Researcher: The target is a NusA N-terminal domain-containing protein from Coprobacillaceae: MASNRKFMSALNALCEEKGIEKDVFLEMLKESIAKAYKKNYMVPEANVRVEINEKTGKIRLFEIRTVVDDLEDEDLEVSLDEAHDINPNYQVGDIVETESDVD

The starting antibody Fv, numbered sequentially along each chain, is: VH: QVQLQQSGAELMKPGASVKISCKATGYKVKASPLEWVKQRPGHGLEWIGEIYPSRGEINYNEKFKGKATFTADTSSNTAYMQLSSLTSEDSAVYYCARRKRIGTNYIDYWGQGTSVTVSS VL: DIKMTQSPSSMYASLGERVTITCKASQDIIKLLSWFQQKPGKSPKTLIYRASKLMDGVPSRFSGSGSGQDYSLTISSLEYEDMGIYYCLQDRALPLTFGSGTKLEIK

Modeller: All structures and binding outcomes here are computed, not measured.

Researcher: VH Ile102, in CDR-H3, rests against the target's Arg65 and Glu74. Would Ile102→His help or hurt the interaction?

Modeller: Neither, really, in the prediction, so we keep the starting design. Histidine lies against Arg65 and hydrogen-bonds to it but no longer packs against Glu74, which may be an even trade.

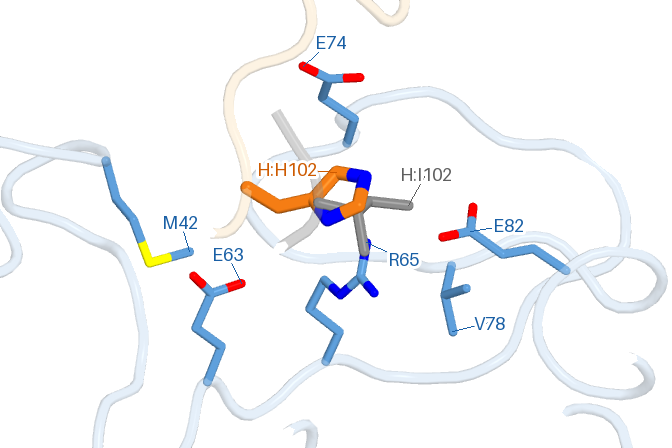
VH Ile102→His near Arg65 and Glu74, with the old side chain gray, the new one orange and target residues blue. The close-ups each come from a single predicted structure, whose polar contacts are dashed; some don't hold up in repeat predictions, and the text doesn't count them.

Researcher: In VH, Lys28 grazes the target's Asp70 and Leu71, while Lys30 and Arg101 form salt bridges with Glu72 and Asp75. Briefly: Lys28→Arg + Lys30→Tyr + Arg101→Tyr and binding?

Modeller: They are predicted to impair it, and are dropped. No reliable pose emerges. Removing positive charges that face an acidic loop is a plausible cause, but no single substitution can be blamed.

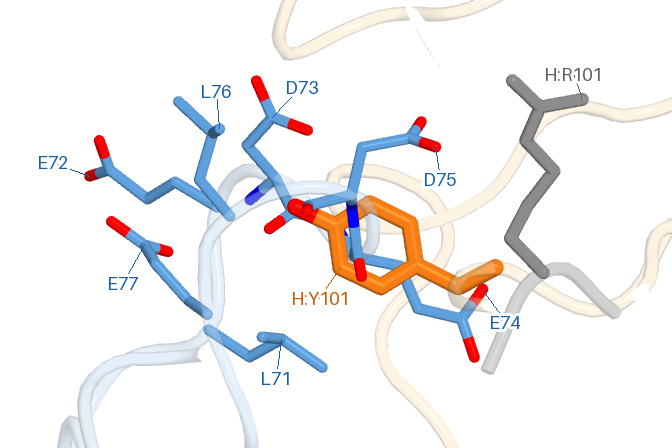
VH Arg101→Tyr, laid onto the earlier pose, beside target residues Glu74 and Asp75.

Researcher: VH Ala31 contacts the target's Leu71 and Glu74 backbone, VL Leu32 sits on Tyr41, and VL Arg92 brushes Asn40. Does VH Ala31→Leu + VL Leu32→Tyr + VL Arg92→Ser disrupt association?

Modeller: Yes, predicted association is disrupted, so the starting design stays. The pose is too uncertain to read contacts from. Larger side chains at 31 and 32 might crowd close-fitting spots.

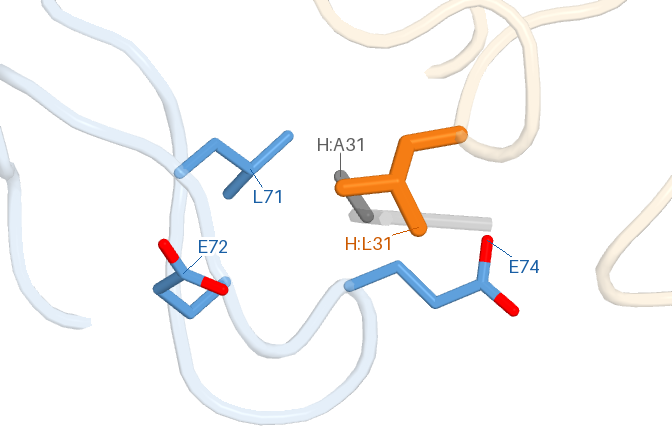
VH Ala31→Leu beside target residues Leu71, Glu72 and Glu74.

Researcher: VL Arg50, in CDR-L2, leans on the target's Tyr41 and pairs with Asp101. Is Arg50→Ile bad news for binding?

Modeller: No, good news: predicted binding rises, making this the running best. Isoleucine packs against Asp101, as do VH Thr104 and VL Tyr49, though VL Lys31 loses its salt bridge to Asp103. Closer packing may outweigh the lost charge pairs.

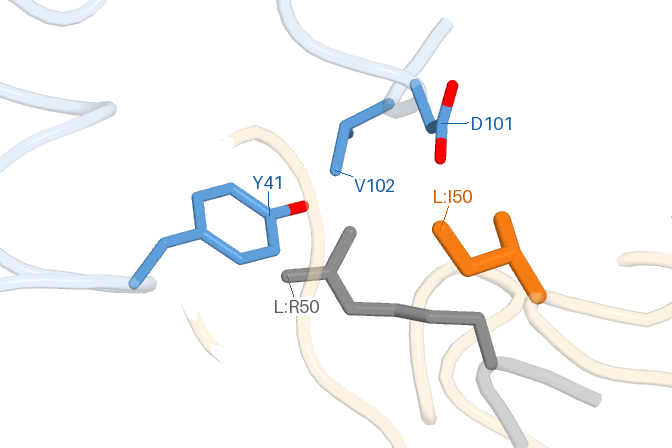
VL Arg50→Ile with target residues Tyr41, Asp101 and Val102.

Researcher: VH Asp108, in CDR-H3, has no lasting contact with the target. Does Asp108→Arg leave affinity intact?

Modeller: Predicted affinity actually increases, and we carry this forward. Arginine makes no steady contact either, but VH Lys30 gains a salt bridge to the target's Glu72. Swapping negative charge for positive may suit so acidic a target even from a distance.

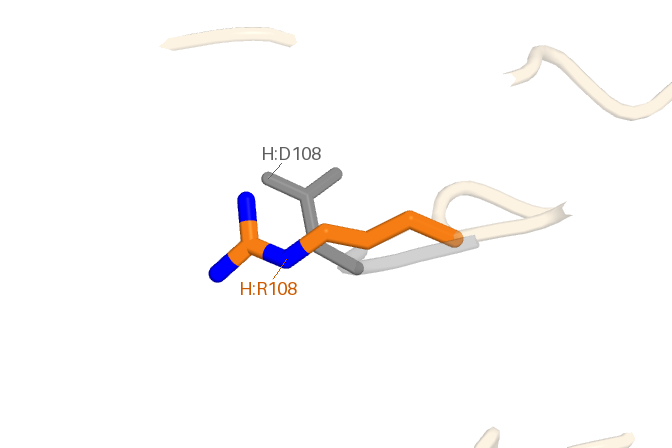
VH Asp108→Arg, with no target residue close enough to draw.

Researcher: The backbone of VH Gly103 hydrogen-bonds to the target's Glu63 and Asp101. Would Gly103→Arg help or hurt?

Modeller: Hurt, by the prediction, so it is discarded. Arginine keeps those bonds, lies along Thr98 to Ser100 and pairs with Asp101. However, VH Ile102 loses its packing on Val78 and Thr98, so the long side chain may displace its neighbour.

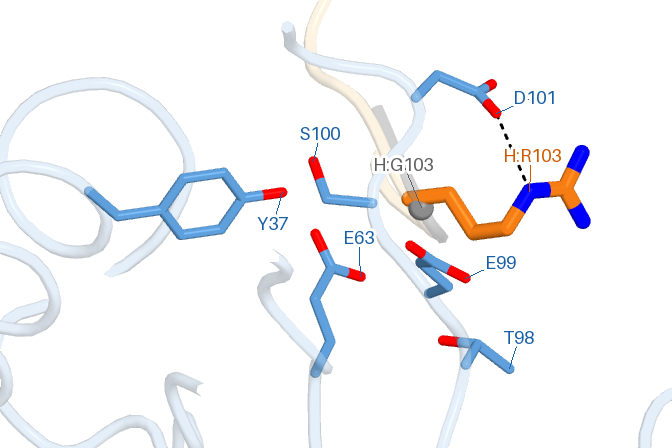
VH Gly103→Arg with target residues Glu63, Thr98, Ser100 and Asp101.

Researcher: VH Gly103 still has those backbone bonds, VH Ile107 has no steady contact, and VL Ile50 sits on the target's Asp101 and Val102. What does VH Gly103→Asn + VH Ile107→Lys + VL Ile50→Arg do to binding?

Modeller: It improves predicted binding and becomes the running best. Asn103 only skims the target, Lys107 makes no steady contact, and the restored Arg50 returns to Tyr41. VH Lys28 gains a salt bridge to Glu72. Added positive charge may help, but the credit can't yet be divided.

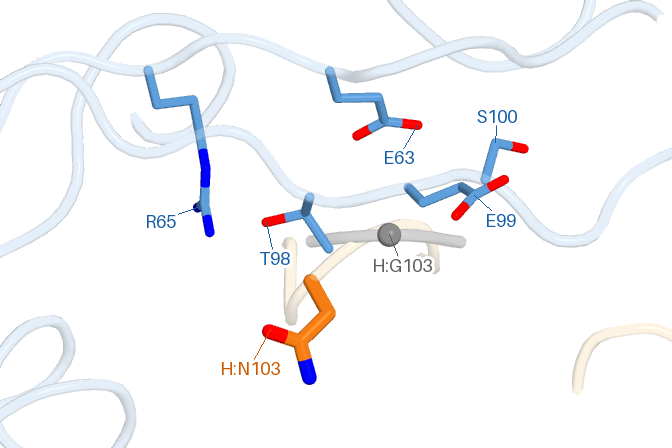
VH Gly103→Asn near target residues Glu63, Arg65 and Thr98.

Researcher: VH Leu34, in CDR-H1, makes no steady target contact. Does Leu34→Met disrupt association?

Modeller: No, modelled association is about the same, and leucine stays. Methionine is similarly hydrophobic and also stays clear of the target.

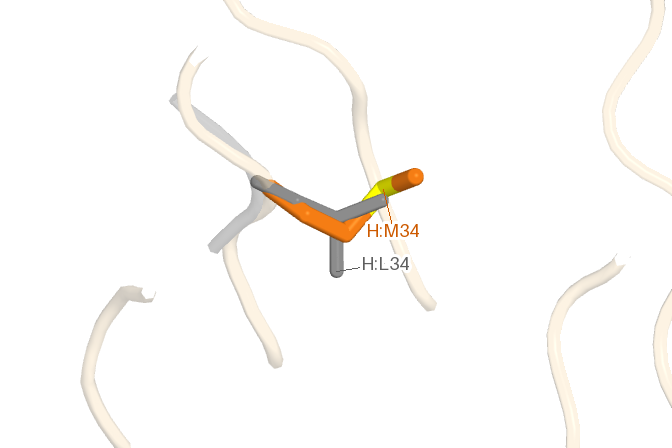
VH Leu34→Met, with no target residue within drawing range.

Researcher: VH Asn103 only lightly touches the target's Glu63, Arg65, Glu82 and Thr98. Is reverting it, Asn103→Gly, bad news?

Modeller: Yes, predicted binding suffers, so asparagine stays. The pose shifts, and the salt bridges from VH Lys28 to Glu72 and VH Arg55 to Glu45 disappear. Despite its faint contacts, asparagine may help position CDR-H3 better than flexible glycine does.

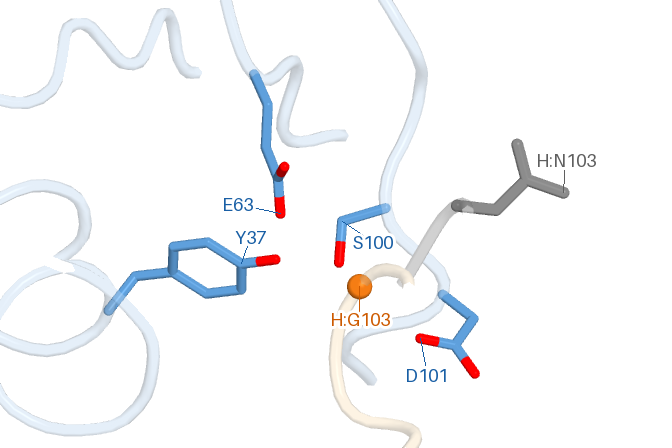
VH Asn103→Gly, with the old binder laid onto the new pose, near target residues Tyr37, Glu63, Ser100 and Asp101.

Researcher: VH Ile102, VH Asn105 and VL Leu96 all lack steady target contacts at this point. Does VH Ile102→Phe + VH Asn105→Asp + VL Leu96→Pro leave affinity intact?

Modeller: Computed affinity goes up, and this is now the running best. Phe102 packs against the target's Arg65 and Thr98, and an aromatic ring is a good partner for arginine's flat, charged end. Asp105 and Pro96 make no steady contact but could reshape their loops, so the gain belongs to the set.

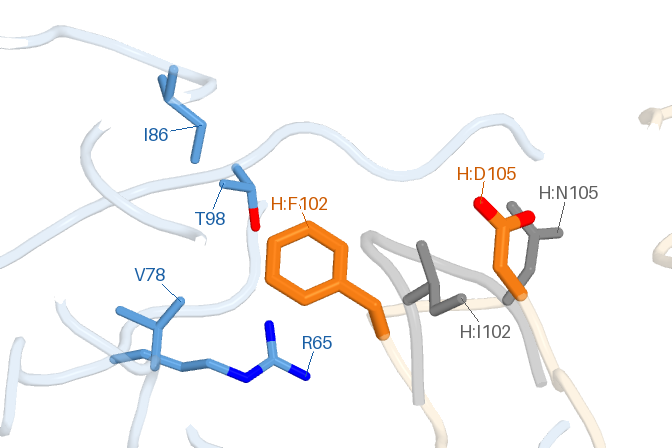
VH Ile102→Phe + Asn105→Asp, with target residues Arg65, Val78, Ile86 and Thr98.

Researcher: VH Arg98 grazes the target's Leu71, while VH Tyr106 and VL Arg92 hydrogen-bond to the backbone of Tyr41 and Asn40, respectively. Would VH Arg98→Phe + VH Tyr106→Phe + VL Arg92→Thr help or hurt?

Modeller: Hurt badly, in the prediction, and none is kept. Phe106 packs on Tyr41 but has no hydroxyl to bond with, while Phe98 and Thr92 make no steady contact. The lost hydrogen bonds and positive charges could both matter.

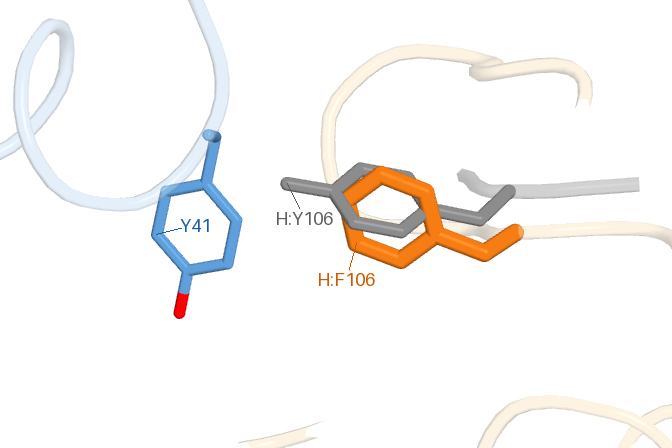
VH Tyr106→Phe beside the target's Tyr41.

Researcher: VH Lys30 rests on the target's Glu72, VH Phe102 on Arg65 and Thr98, and VL Arg50 bonds to the Asp101 backbone. Briefly: VH Lys30→Thr + VH Phe102→Gln + VL Arg50→Leu and binding?

Modeller: Predicted binding is severely impaired, so the running best stands. Thr30 bonds to the Glu72 backbone, but Gln102 merely brushes Glu82 and Leu50 loses contact. Giving up the ring and the charges may be the cost, though isoleucine at VL 50 was favorable earlier, so arginine there isn't always needed.

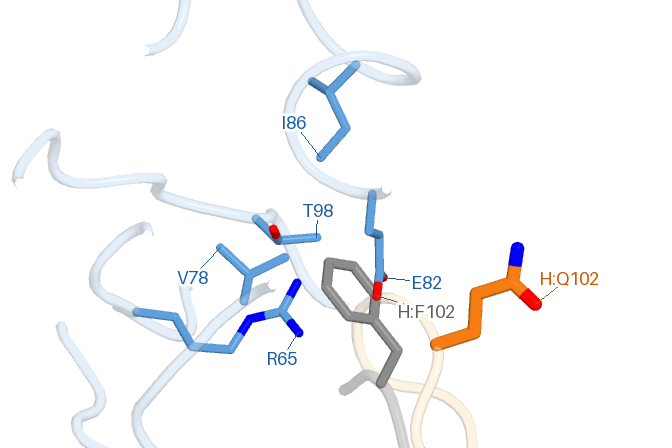
VH Phe102→Gln among target residues Arg65, Glu82 and Thr98.

Researcher: VH Lys100 forms a salt bridge with Glu82, on a target helix. Does Lys100→His disrupt association?

Modeller: Yes, strongly in the prediction, so lysine stays. Histidine hydrogen-bonds to Glu74 and Glu82, but the salt bridge is gone. Being shorter and mostly uncharged, it probably can't replace lysine among these acidic residues.

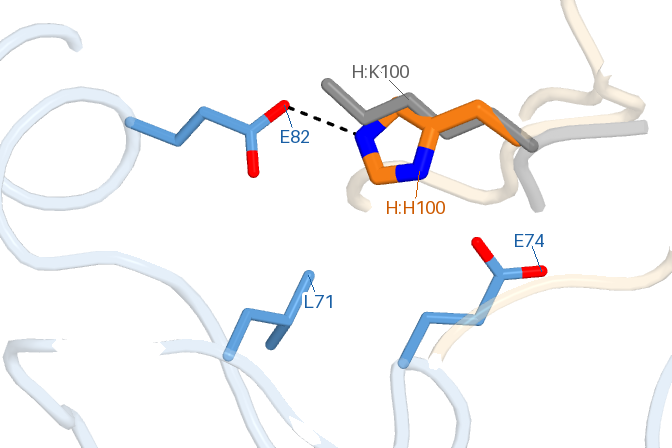
VH Lys100→His with target residues Leu71, Glu74 and Glu82.

Researcher: VH Ala31 fits against the target's Leu71, Glu72 and Glu74. VH Asn103 now hydrogen-bonds to Arg65, Thr98 and Ser100, and VL Lys31 pairs with Asp103. Is VH Ala31→Tyr + VH Asn103→Tyr + VL Lys31→His bad news?

Modeller: Yes, predicted binding suffers greatly, and the variant is dropped. There is no trustworthy pose. Bulky rings may not fit at VH 31 or 103, and the lysine's charge goes too, so the cause is unresolved.

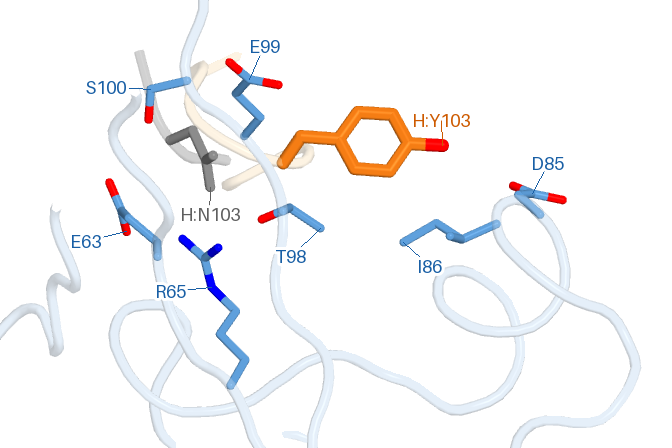
VH Asn103→Tyr, laid onto the earlier pose, near target residues Arg65, Thr98 and Ser100.

Researcher: VH Ser54, in CDR-H2, hydrogen-bonds to the backbone of the target's Glu72. Does Ser54→Arg leave affinity intact?

Modeller: Yes, predicted affinity is essentially intact, and we keep serine. Arginine forms a salt bridge with Asp73, but serine's bond goes, as does the one from VH Tyr52 to Asp73. The new contact seems only to replace old ones.

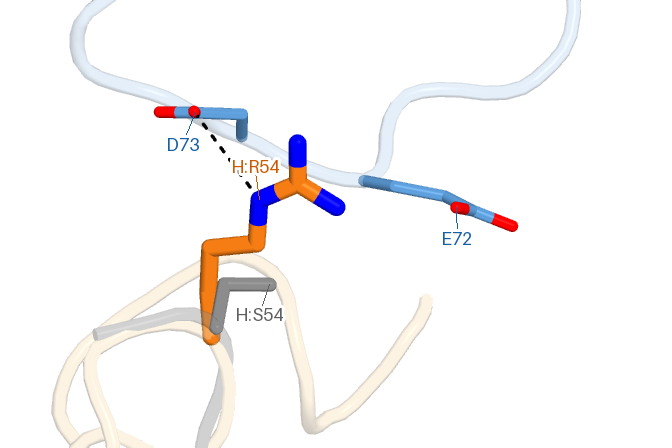
VH Ser54→Arg beside target residues Glu72 and Asp73.

Researcher: VH Phe102 and Asn103 hold the patch around the target's Arg65 and Thr98, while VL Lys53 skims Asp101. Would VH Phe102→Leu + VH Asn103→Leu + VL Lys53→Arg help or hurt?

Modeller: They are predicted to hurt a great deal, and are left behind. Arg53 gains a salt bridge to Asp101, but Leu102 only grazes Glu82, and Leu103 packs on Ile86 and Thr98 without asparagine's hydrogen bonds. Hydrophobic packing seems a poor substitute on this polar patch.

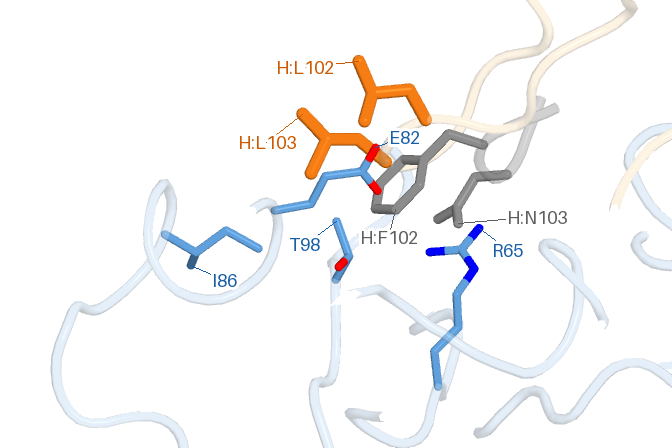
VH Phe102→Leu + Asn103→Leu, with the old binder laid onto the new pose, near target residues Arg65, Ile86 and Thr98.

Researcher: With VH Asn103 bonded to the target's Arg65, Thr98 and Ser100, what does Asn103→Gly alone do to binding?

Modeller: It sharply impairs predicted binding, so asparagine remains. Glycine makes only glancing contact, and VH Lys28 loses its packing on Asp70 and Glu72. The penalty is larger than before, plausibly because there are now side-chain hydrogen bonds to lose.

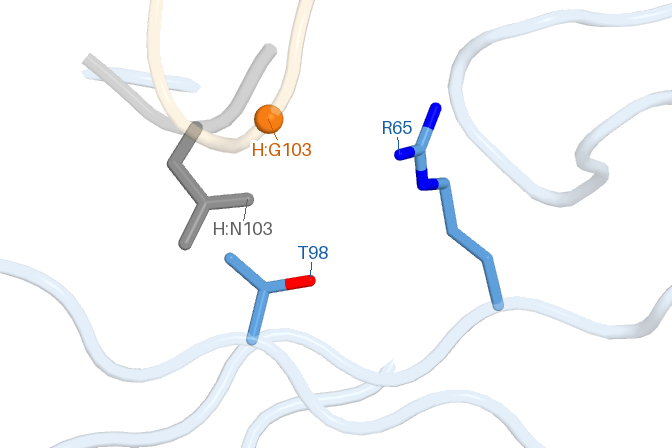
VH Asn103→Gly, with the old binder laid onto the new pose, near target residues Arg65 and Thr98.

Researcher: Which design comes out best overall?

Modeller: The one with VH Ile102→Phe + Gly103→Asn + Asn105→Asp + Ile107→Lys + Asp108→Arg and VL Leu96→Pro. It is predicted to bind far better than the start, with a confidently modelled interface: VH: QVQLQQSGAELMKPGASVKISCKATGYKVKASPLEWVKQRPGHGLEWIGEIYPSRGEINYNEKFKGKATFTADTSSNTAYMQLSSLTSEDSAVYYCARRKRFNTDYKRYWGQGTSVTVSS VL: DIKMTQSPSSMYASLGERVTITCKASQDIIKLLSWFQQKPGKSPKTLIYRASKLMDGVPSRFSGSGSGQDYSLTISSLEYEDMGIYYCLQDRALPPTFGSGTKLEIK

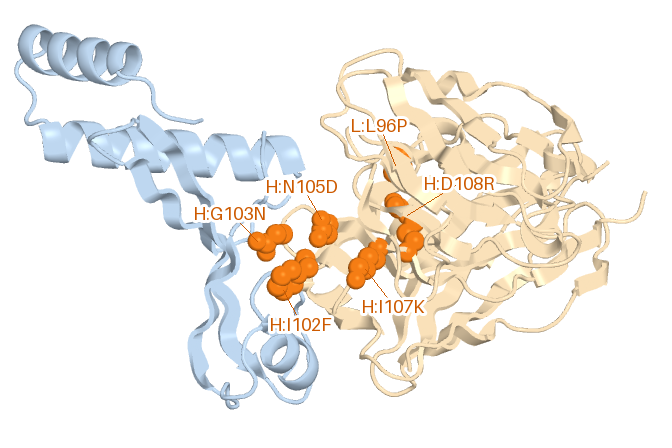
The final complex, with the target pale blue, the binder pale orange and side chains that differ from the start as orange spheres.

Researcher: So what does this target want from a binder?

Modeller: The predictions favor well-placed positive charge. VH Lys28, Arg55 and Arg101 pair with the acidic loop from Asp70 to Asp75, supported by hydrogen bonds from VH Ser32, Tyr52 and Ser54. VH Lys100 meets Glu82, and VL Lys31 meets the target's Asp103.

Single substitutions give the clearest support to lysine at VH 100, arginine over aspartate at VH 108, and a compact hydrogen-bonding asparagine at VH 103, facing Arg65, Thr98 and Ser100. Evidence from combined substitutions also favors an aromatic ring at VH 102, a small residue at VH 31, and keeping VH Tyr106 and VL Arg92 bonded to the backbone at Tyr41 and Asn40, where VL Ile30 and Leu32 supply packing.

The predictions argue against removing several positive charges together, or putting glycine or a bulky residue at VH 103. They also discourage adding a salt bridge at the expense of existing contacts: arginine gains nothing at VH 54 and does worse than glycine at VH 103.